Side-chain recognition between a minibinder and a bacterial GTP cyclohydrolase

The starting design was a 94-residue helical minibinder directed against a bacterial GTP cyclohydrolase. All structures were modelled, and each effect on binding was judged by computation from the predicted interface, with nothing measured.

Target sequence: MFLIELTYIRDLAYIDSLLRAHNAFLQQHYDAGHFLFSGRKVPREGGLIVANFSSLQAAHEAIQQDPFYQYGAAEYRFIEFAPTRVHPDAQQQFEHVVNNN

Starting binder: SNLSPKERREKRLREVAEKLLILLSKAADEEAKTPEEEEEGERVYDEQLPFILRLVKAQISEEELKKELKEFEKTVSAAFPKAKAELKKIIAAV

Folding the sequences together gives this model.
Amino acid sequence: MFLIELTYIRDLAYIDSLLRAHNAFLQQHYDAGHFLFSGRKVPREGGLIVANFSSLQAAHEAIQQDPFYQYGAAEYRFIEFAPTRVHPDAQQQFEHVVNNN
Amino acid sequence: SNLSPKERREKRLREVAEKLLILLSKAADEEAKTPEEEEEGERVYDEQLPFILRLVKAQISEEELKKELKEFEKTVSAAFPKAKAELKKIIAAV
């Protein structure tokens, strides 16, 4: 799995002008089962996406579809991790990505 | 500045693209009075994104730029009358 960190490199007026297009990109990947949850950083300097991709190359290829990438609004950092635990209340939703080893 | 003529054009196109995109997004959000107008504004926003991306990437000839800016101005001014004066100003600076 991947933690994808977005860092804004343009002012918030530009970020806001792309939000509709960015949200459509997010929805496509939620529908495909690639994105599990996502949100804005606090303070609002970027975002985080928790994503299930088979490889780093697949994650990079998906990010090339992000309007924030295409329009030069954000920079991206990819952290691969292997989930080993999940809170019991979310067990059913995340069982397929958790490995207890 | 040490920018080449090509790099200066690319920078200018990115700046124009940013102004057009911010104008387009604000107009789509602010000029709609009904749900139907809101949907039309969103459709116009979505339709113009590919043109704006070509400006950001500088993947447009001068001939195409003149033609497509004229088409963008016509479409956006018709959809968002309150943005017409600002839009004309942005395009005239290109």

The binder rested its first two helices against a mostly helical surface of the target. On helix 1, Glu18, Leu21, Ile22 and Ser25 lay along the target stretch from Arg10 to Leu18, with Leu21 also reaching target Tyr71. On helix 2, Glu42, Tyr45 and Asp46 surrounded target Arg20, while Leu49, Ile52, Leu53 and Val56 gathered around target Tyr71. Each candidate was built from, and compared with, the best design so far, here called the parent sequence. All replacements were in the binder.

1. E42R/D46S was predicted to impair binding. Glu42 and Asp46 had each formed a salt bridge with target Arg20. Arg42 instead put a positive charge beside it, and Ser46 made no steady contact. Binder Asp29 picked up a bridge to the arginine, but this apparently did not offset the repulsion and lost pairing.

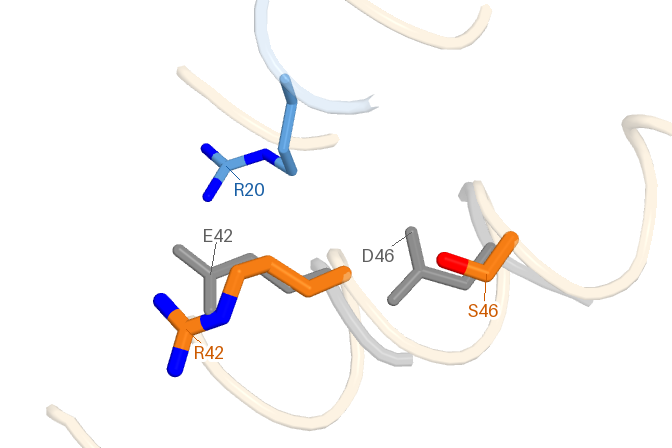
E42R/D46S beside target Arg20, with old side chains in gray, new ones in orange and target residues in blue. These views use one predicted model apiece and draw its polar contacts as dashes; some don't hold up in repeat predictions, and the text doesn't count them.

2. D46M was predicted to be neutral, and the parent sequence was kept. Methionine gave up the salt bridge to target Arg20 and lay against target Ala21, while binder Asp29 and the backbone of Ala28 engaged the arginine. The acid at position 46 thus seemed dispensable when other groups could take over.

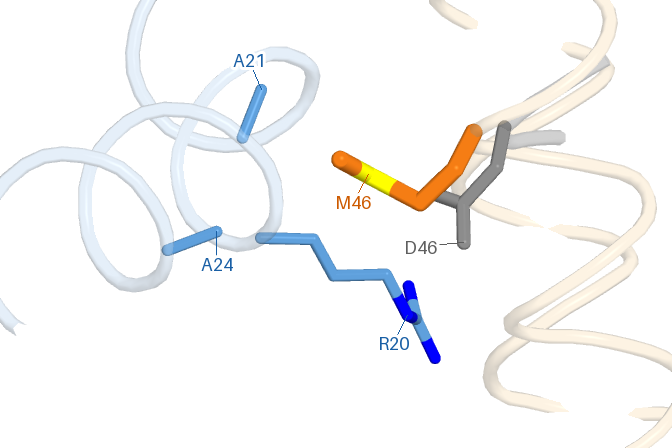
D46M with target Arg20, Ala21 and Ala24.

3. With L21P/E86Q, predicted binding was weaker. Pro21 still touched target Tyr14, Leu18 and Tyr71, as leucine had, but binder Glu18 slipped off Tyr14 and binder Tyr45 off target Arg20. Proline lacks the amide hydrogen a helix needs and may have distorted helix 1. Position 86, on helix 4, had no steady target contact in either form.

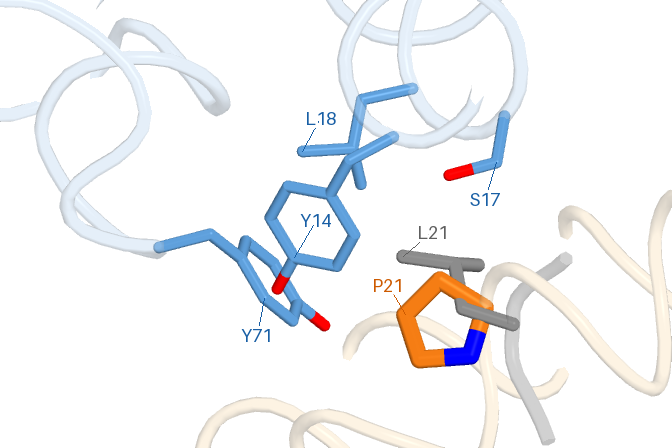
L21P with target Tyr14, Ser17, Leu18 and Tyr71.

4. Predicted affinity decreased sharply with E42D/Y45A. Asp42 preserved the salt bridge and packing with target Arg20. Tyr45, however, had both lain against that arginine and hydrogen-bonded to the backbone of target Ser17, whereas alanine only grazed Arg20. Loss of the tyrosine was the likelier cause, although it was not tested alone.

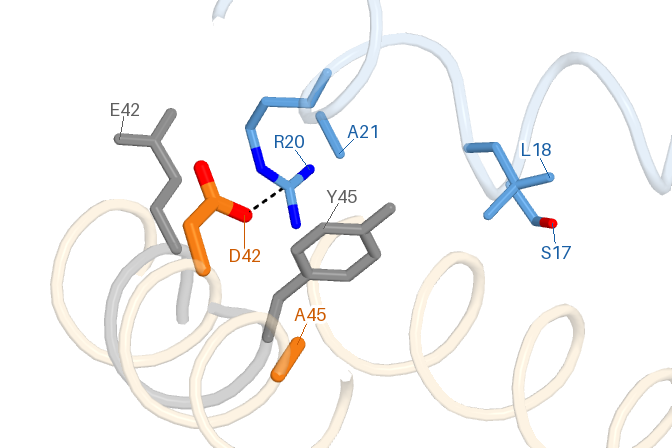
E42D/Y45A with target Ser17, Leu18, Arg20 and Ala21.

5. L21S/L53G was predicted to be severely damaging. Ser21 kept contact with target Tyr14 and hydrogen-bonded to target Ser17, but no longer reached Leu18 or Tyr71 of the target. Gly53 left target Gln70 and scarcely met Tyr71, and binder Ile52 also lost that ring. The new polar contact was probably poor compensation for so much nonpolar surface.

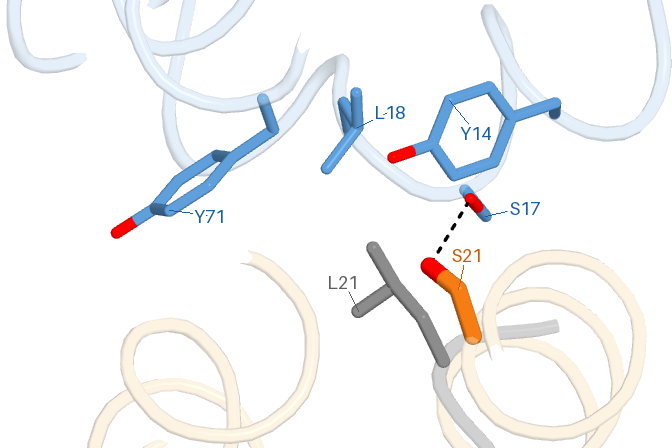
L21S with target Tyr14, Ser17, Leu18 and Tyr71.

6. L49I/L53I was predicted to impair binding greatly. Leu49 had made a backbone hydrogen bond with target Tyr71, and Leu53 had covered target Gln70 and Tyr71. The candidate could not be placed reliably, so its contacts offered no explanation. Isoleucine branches closer to the backbone than leucine, which may have spoiled the fit or the helix.

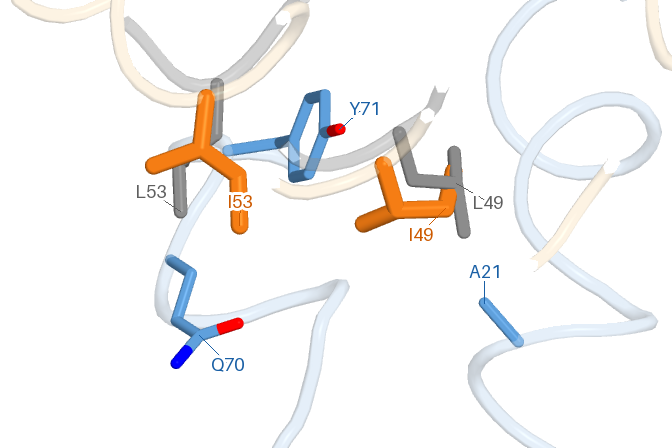
L49I/L53I with target Ala21, Gln70 and Tyr71.

7. For L21Q/I52L, predicted binding was far weaker. Both original side chains had touched target Tyr71, and no dependable binding geometry emerged without them. A polar amide among the nonpolar neighbors of position 21 was a plausible liability, but the altered branching at position 52 could also have mattered.

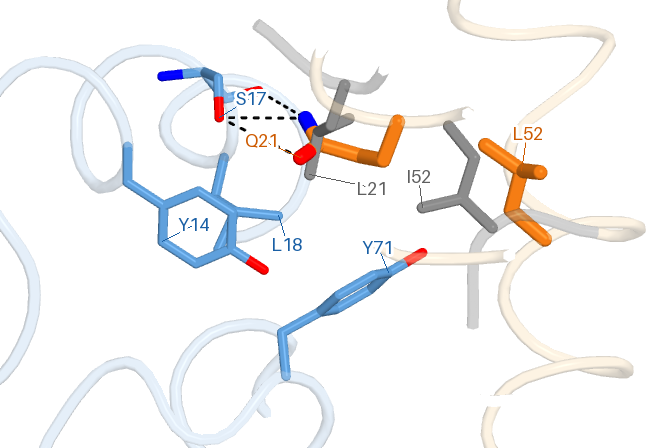
L21Q/I52L with target Tyr14, Ser17, Leu18 and Tyr71.

8. E18A/L49I was predicted to be strongly deleterious, and the binder's placement was again uncertain. Alanine removed a side chain that had paired with target Arg10 and leaned on target Tyr14. L49I had also featured in candidate 6, making it a suspect, though neither candidate isolated it.

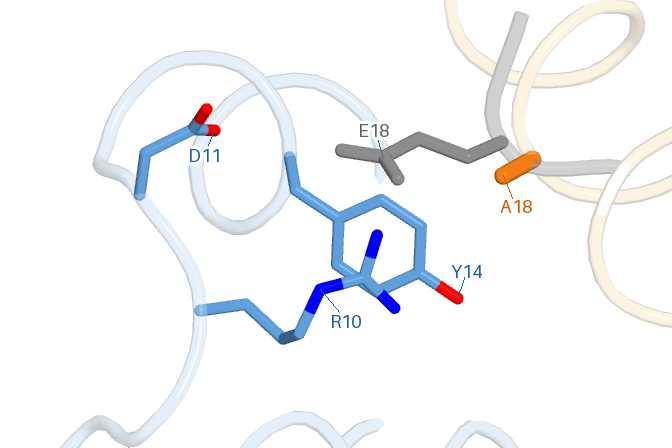
E18A with target Arg10, Asp11 and Tyr14.

9. L53A alone caused a large decrease in predicted affinity. With a methyl group in place of the leucine that had covered target Gln70 and Tyr71, no convincing complex was obtained. This single replacement suggested that the bulk of Leu53 helped to anchor helix 2.

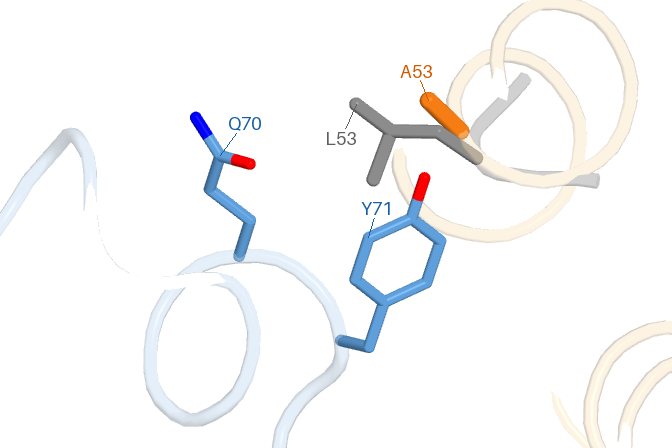
L53A with target Gln70 and Tyr71.

10. L49F/I52V was predicted to be highly damaging. Phe49 spread across target Leu18, Ala21, Pro67 and Tyr71 but lost the backbone hydrogen bond made by Leu49, and one appeared at binder Leu53 instead. Val52 hardly reached the Tyr71 ring that isoleucine had pressed against. The phenyl group may have crowded the site, or the shorter valine may have left a gap.

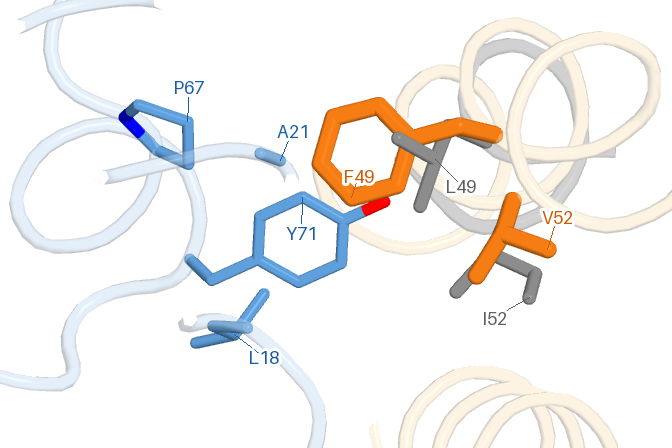
L49F/I52V with target Leu18, Ala21, Pro67 and Tyr71.

11. E18R was predicted to improve binding, and this candidate became the parent sequence. Glu18 had paired with target Arg10 while lying close to the like charge of target Asp11. Arginine reversed the arrangement, bridging to Asp11 near Arg10, and still rested on target Tyr14. Since each residue met both attraction and repulsion, the gain perhaps reflected better pairing geometry or a better fit on the aromatic ring.

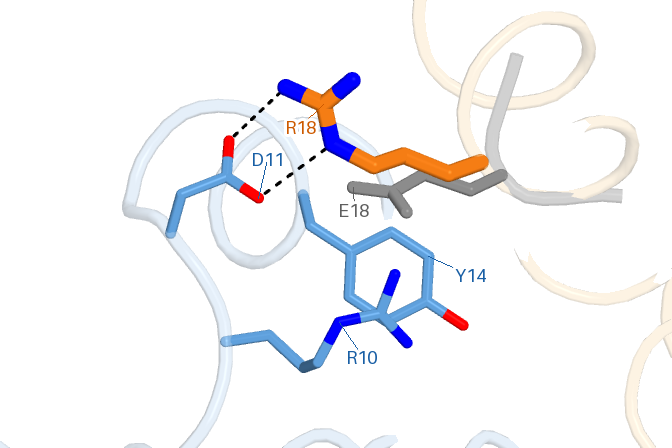
E18R with target Arg10, Asp11 and Tyr14.

12. Predicted affinity increased with G41A/E42Q, and both replacements were carried forward. Gln42 exchanged the glutamate's salt bridge to target Arg20 for a hydrogen bond. Binder Asp29 and Glu38 now paired with that arginine, while Asp46 let go. Position 41 made no steady target contact before or after, but alanine favors a helix more than glycine and may have steadied helix 2. The contributions could not be separated.

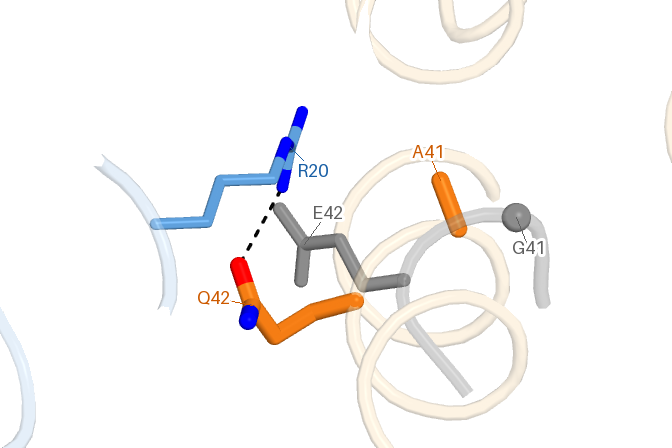
G41A/E42Q with target Arg20.

13. V56S was predicted to be deleterious. Valine had packed against target Tyr71, which the smaller, polar serine only brushed. Binder Leu21 and Ile22 gained contact with target Ser17, yet the net loss implied that this edge of the Tyr71 patch needed nonpolar cover.

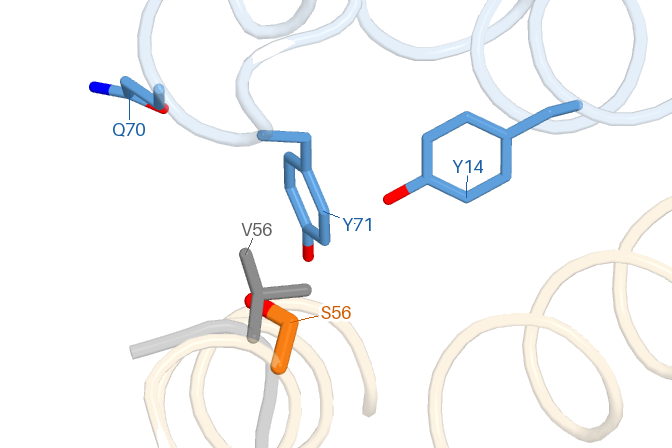
V56S with target Tyr14, Gln70 and Tyr71.

14. D46M/L49Q was predicted to be advantageous and gave a new parent sequence. Asp46 by now had no steady partner, whereas Met46 settled on target Ala21 and Ala24. Gln49 retained the backbone hydrogen bond with target Tyr71 and added hydrogen bonding through its side chain. The earlier neutral result for D46M pointed toward the glutamine, but methionine might have been worth more here, with no salt bridge left to sacrifice.

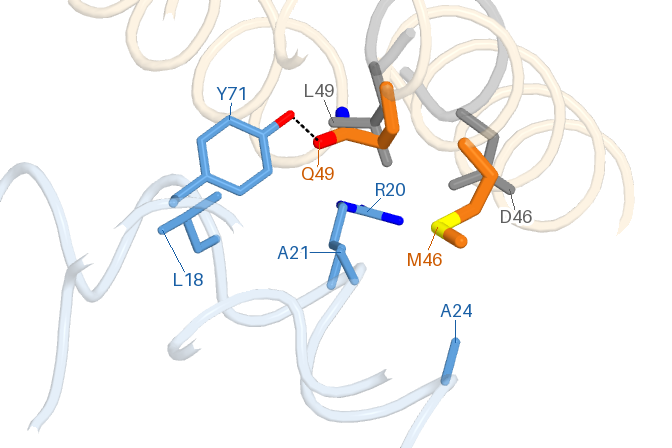
D46M/L49Q with target Leu18, Arg20, Ala21, Ala24 and Tyr71.

15. E38K/Q49S made predicted binding much weaker. Lys38 lost the glutamate's salt bridge to target Arg20 and found no other steady partner. Ser49 appeared too short to reproduce the glutamine's hydrogen bonding with target Tyr71. Both ends of the helix 2 interface were disturbed, and either change could have dominated.

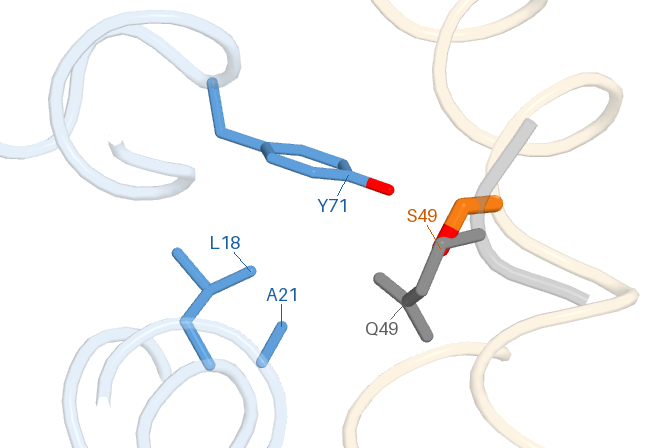
Q49S with target Leu18, Ala21 and Tyr71.

16. L21F/Y45D was predicted to be very damaging, and no trustworthy bound arrangement was found. Phenylalanine may have been too large for the space Leu21 filled among target Tyr14, Leu18 and Tyr71. Aspartate, though opposite in charge to target Arg20, lacked the ring and reach with which Tyr45 had covered that residue and bonded to target Ser17.

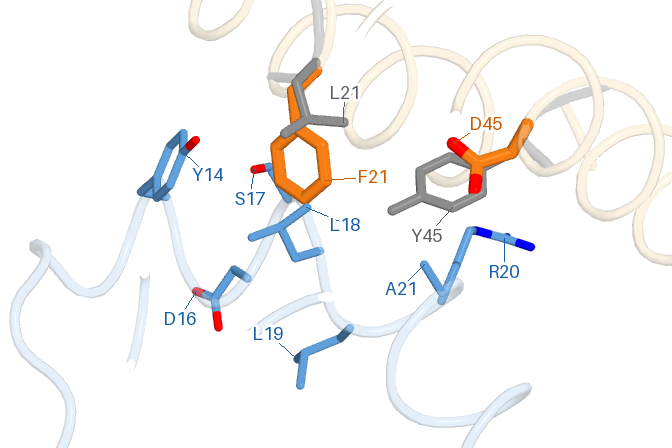
L21F/Y45D laid onto the parent sequence's pose, with target Tyr14 and Asp16 through Ala21.

17. With A28D/K57L, predicted affinity decreased steeply. Ala28 had packed against target Arg20. Asp28 formed a salt bridge with it, but binder Asp29 lost its own, suggesting that the adjacent acids competed. Position 57 only skimmed target Gln70 as either lysine or leucine. These modest contact changes did not fully explain so large a loss.

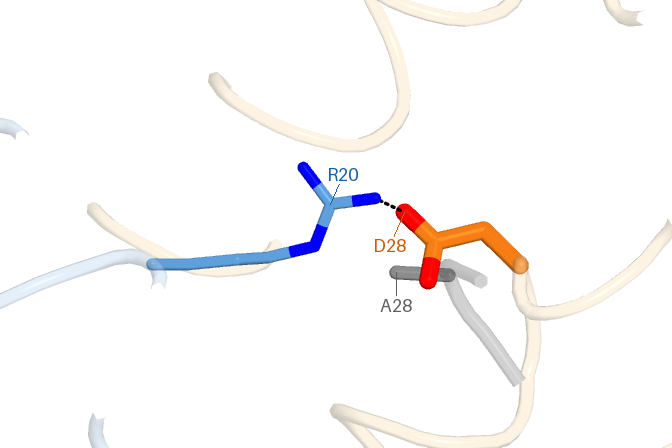
A28D with target Arg20.

The best design was candidate 14, which carried E18R/G41A/E42Q/D46M/L49Q. Its predicted binding was far stronger than that of the starting design, and its interface was modelled with confidence.

Final binder: SNLSPKERREKRLREVARKLLILLSKAADEEAKTPEEEEEAQRVYMEQQPFILRLVKAQISEEELKKELKEFEKTVSAAFPKAKAELKKIIAAV

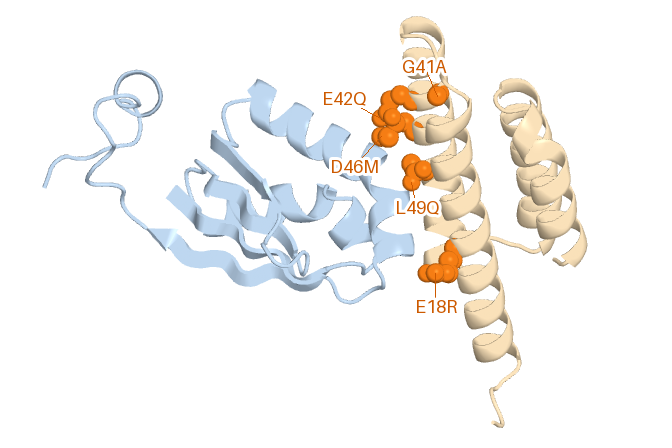
The final complex, with the target in pale blue, the binder in pale orange and side chains that differ from the start as orange spheres.

Overall, the predictions favored a close nonpolar fit around target Tyr71, supplied by binder Leu21, Ile52, Leu53 and Val56, with Gln49 adding hydrogen bonding. The evidence was most direct for keeping aliphatic bulk at positions 53 and 56, while every candidate that altered Leu21 also fared worse. Around target Arg20, the preferred binder offered acids at positions 29 and 38, a neutral amide at 42, a small alanine at 28 and the ring of Tyr45, which also bonded to the backbone of target Ser17. Binder Arg18 suited target Asp11 and Tyr14, and Met46 covered target Ala21 and Ala24.

The features to avoid, inferred mostly from paired replacements, were positive charge or an extra acid beside target Arg20, proline in helix 1, loss of binder Tyr45, and shortened or differently branched side chains around target Tyr71.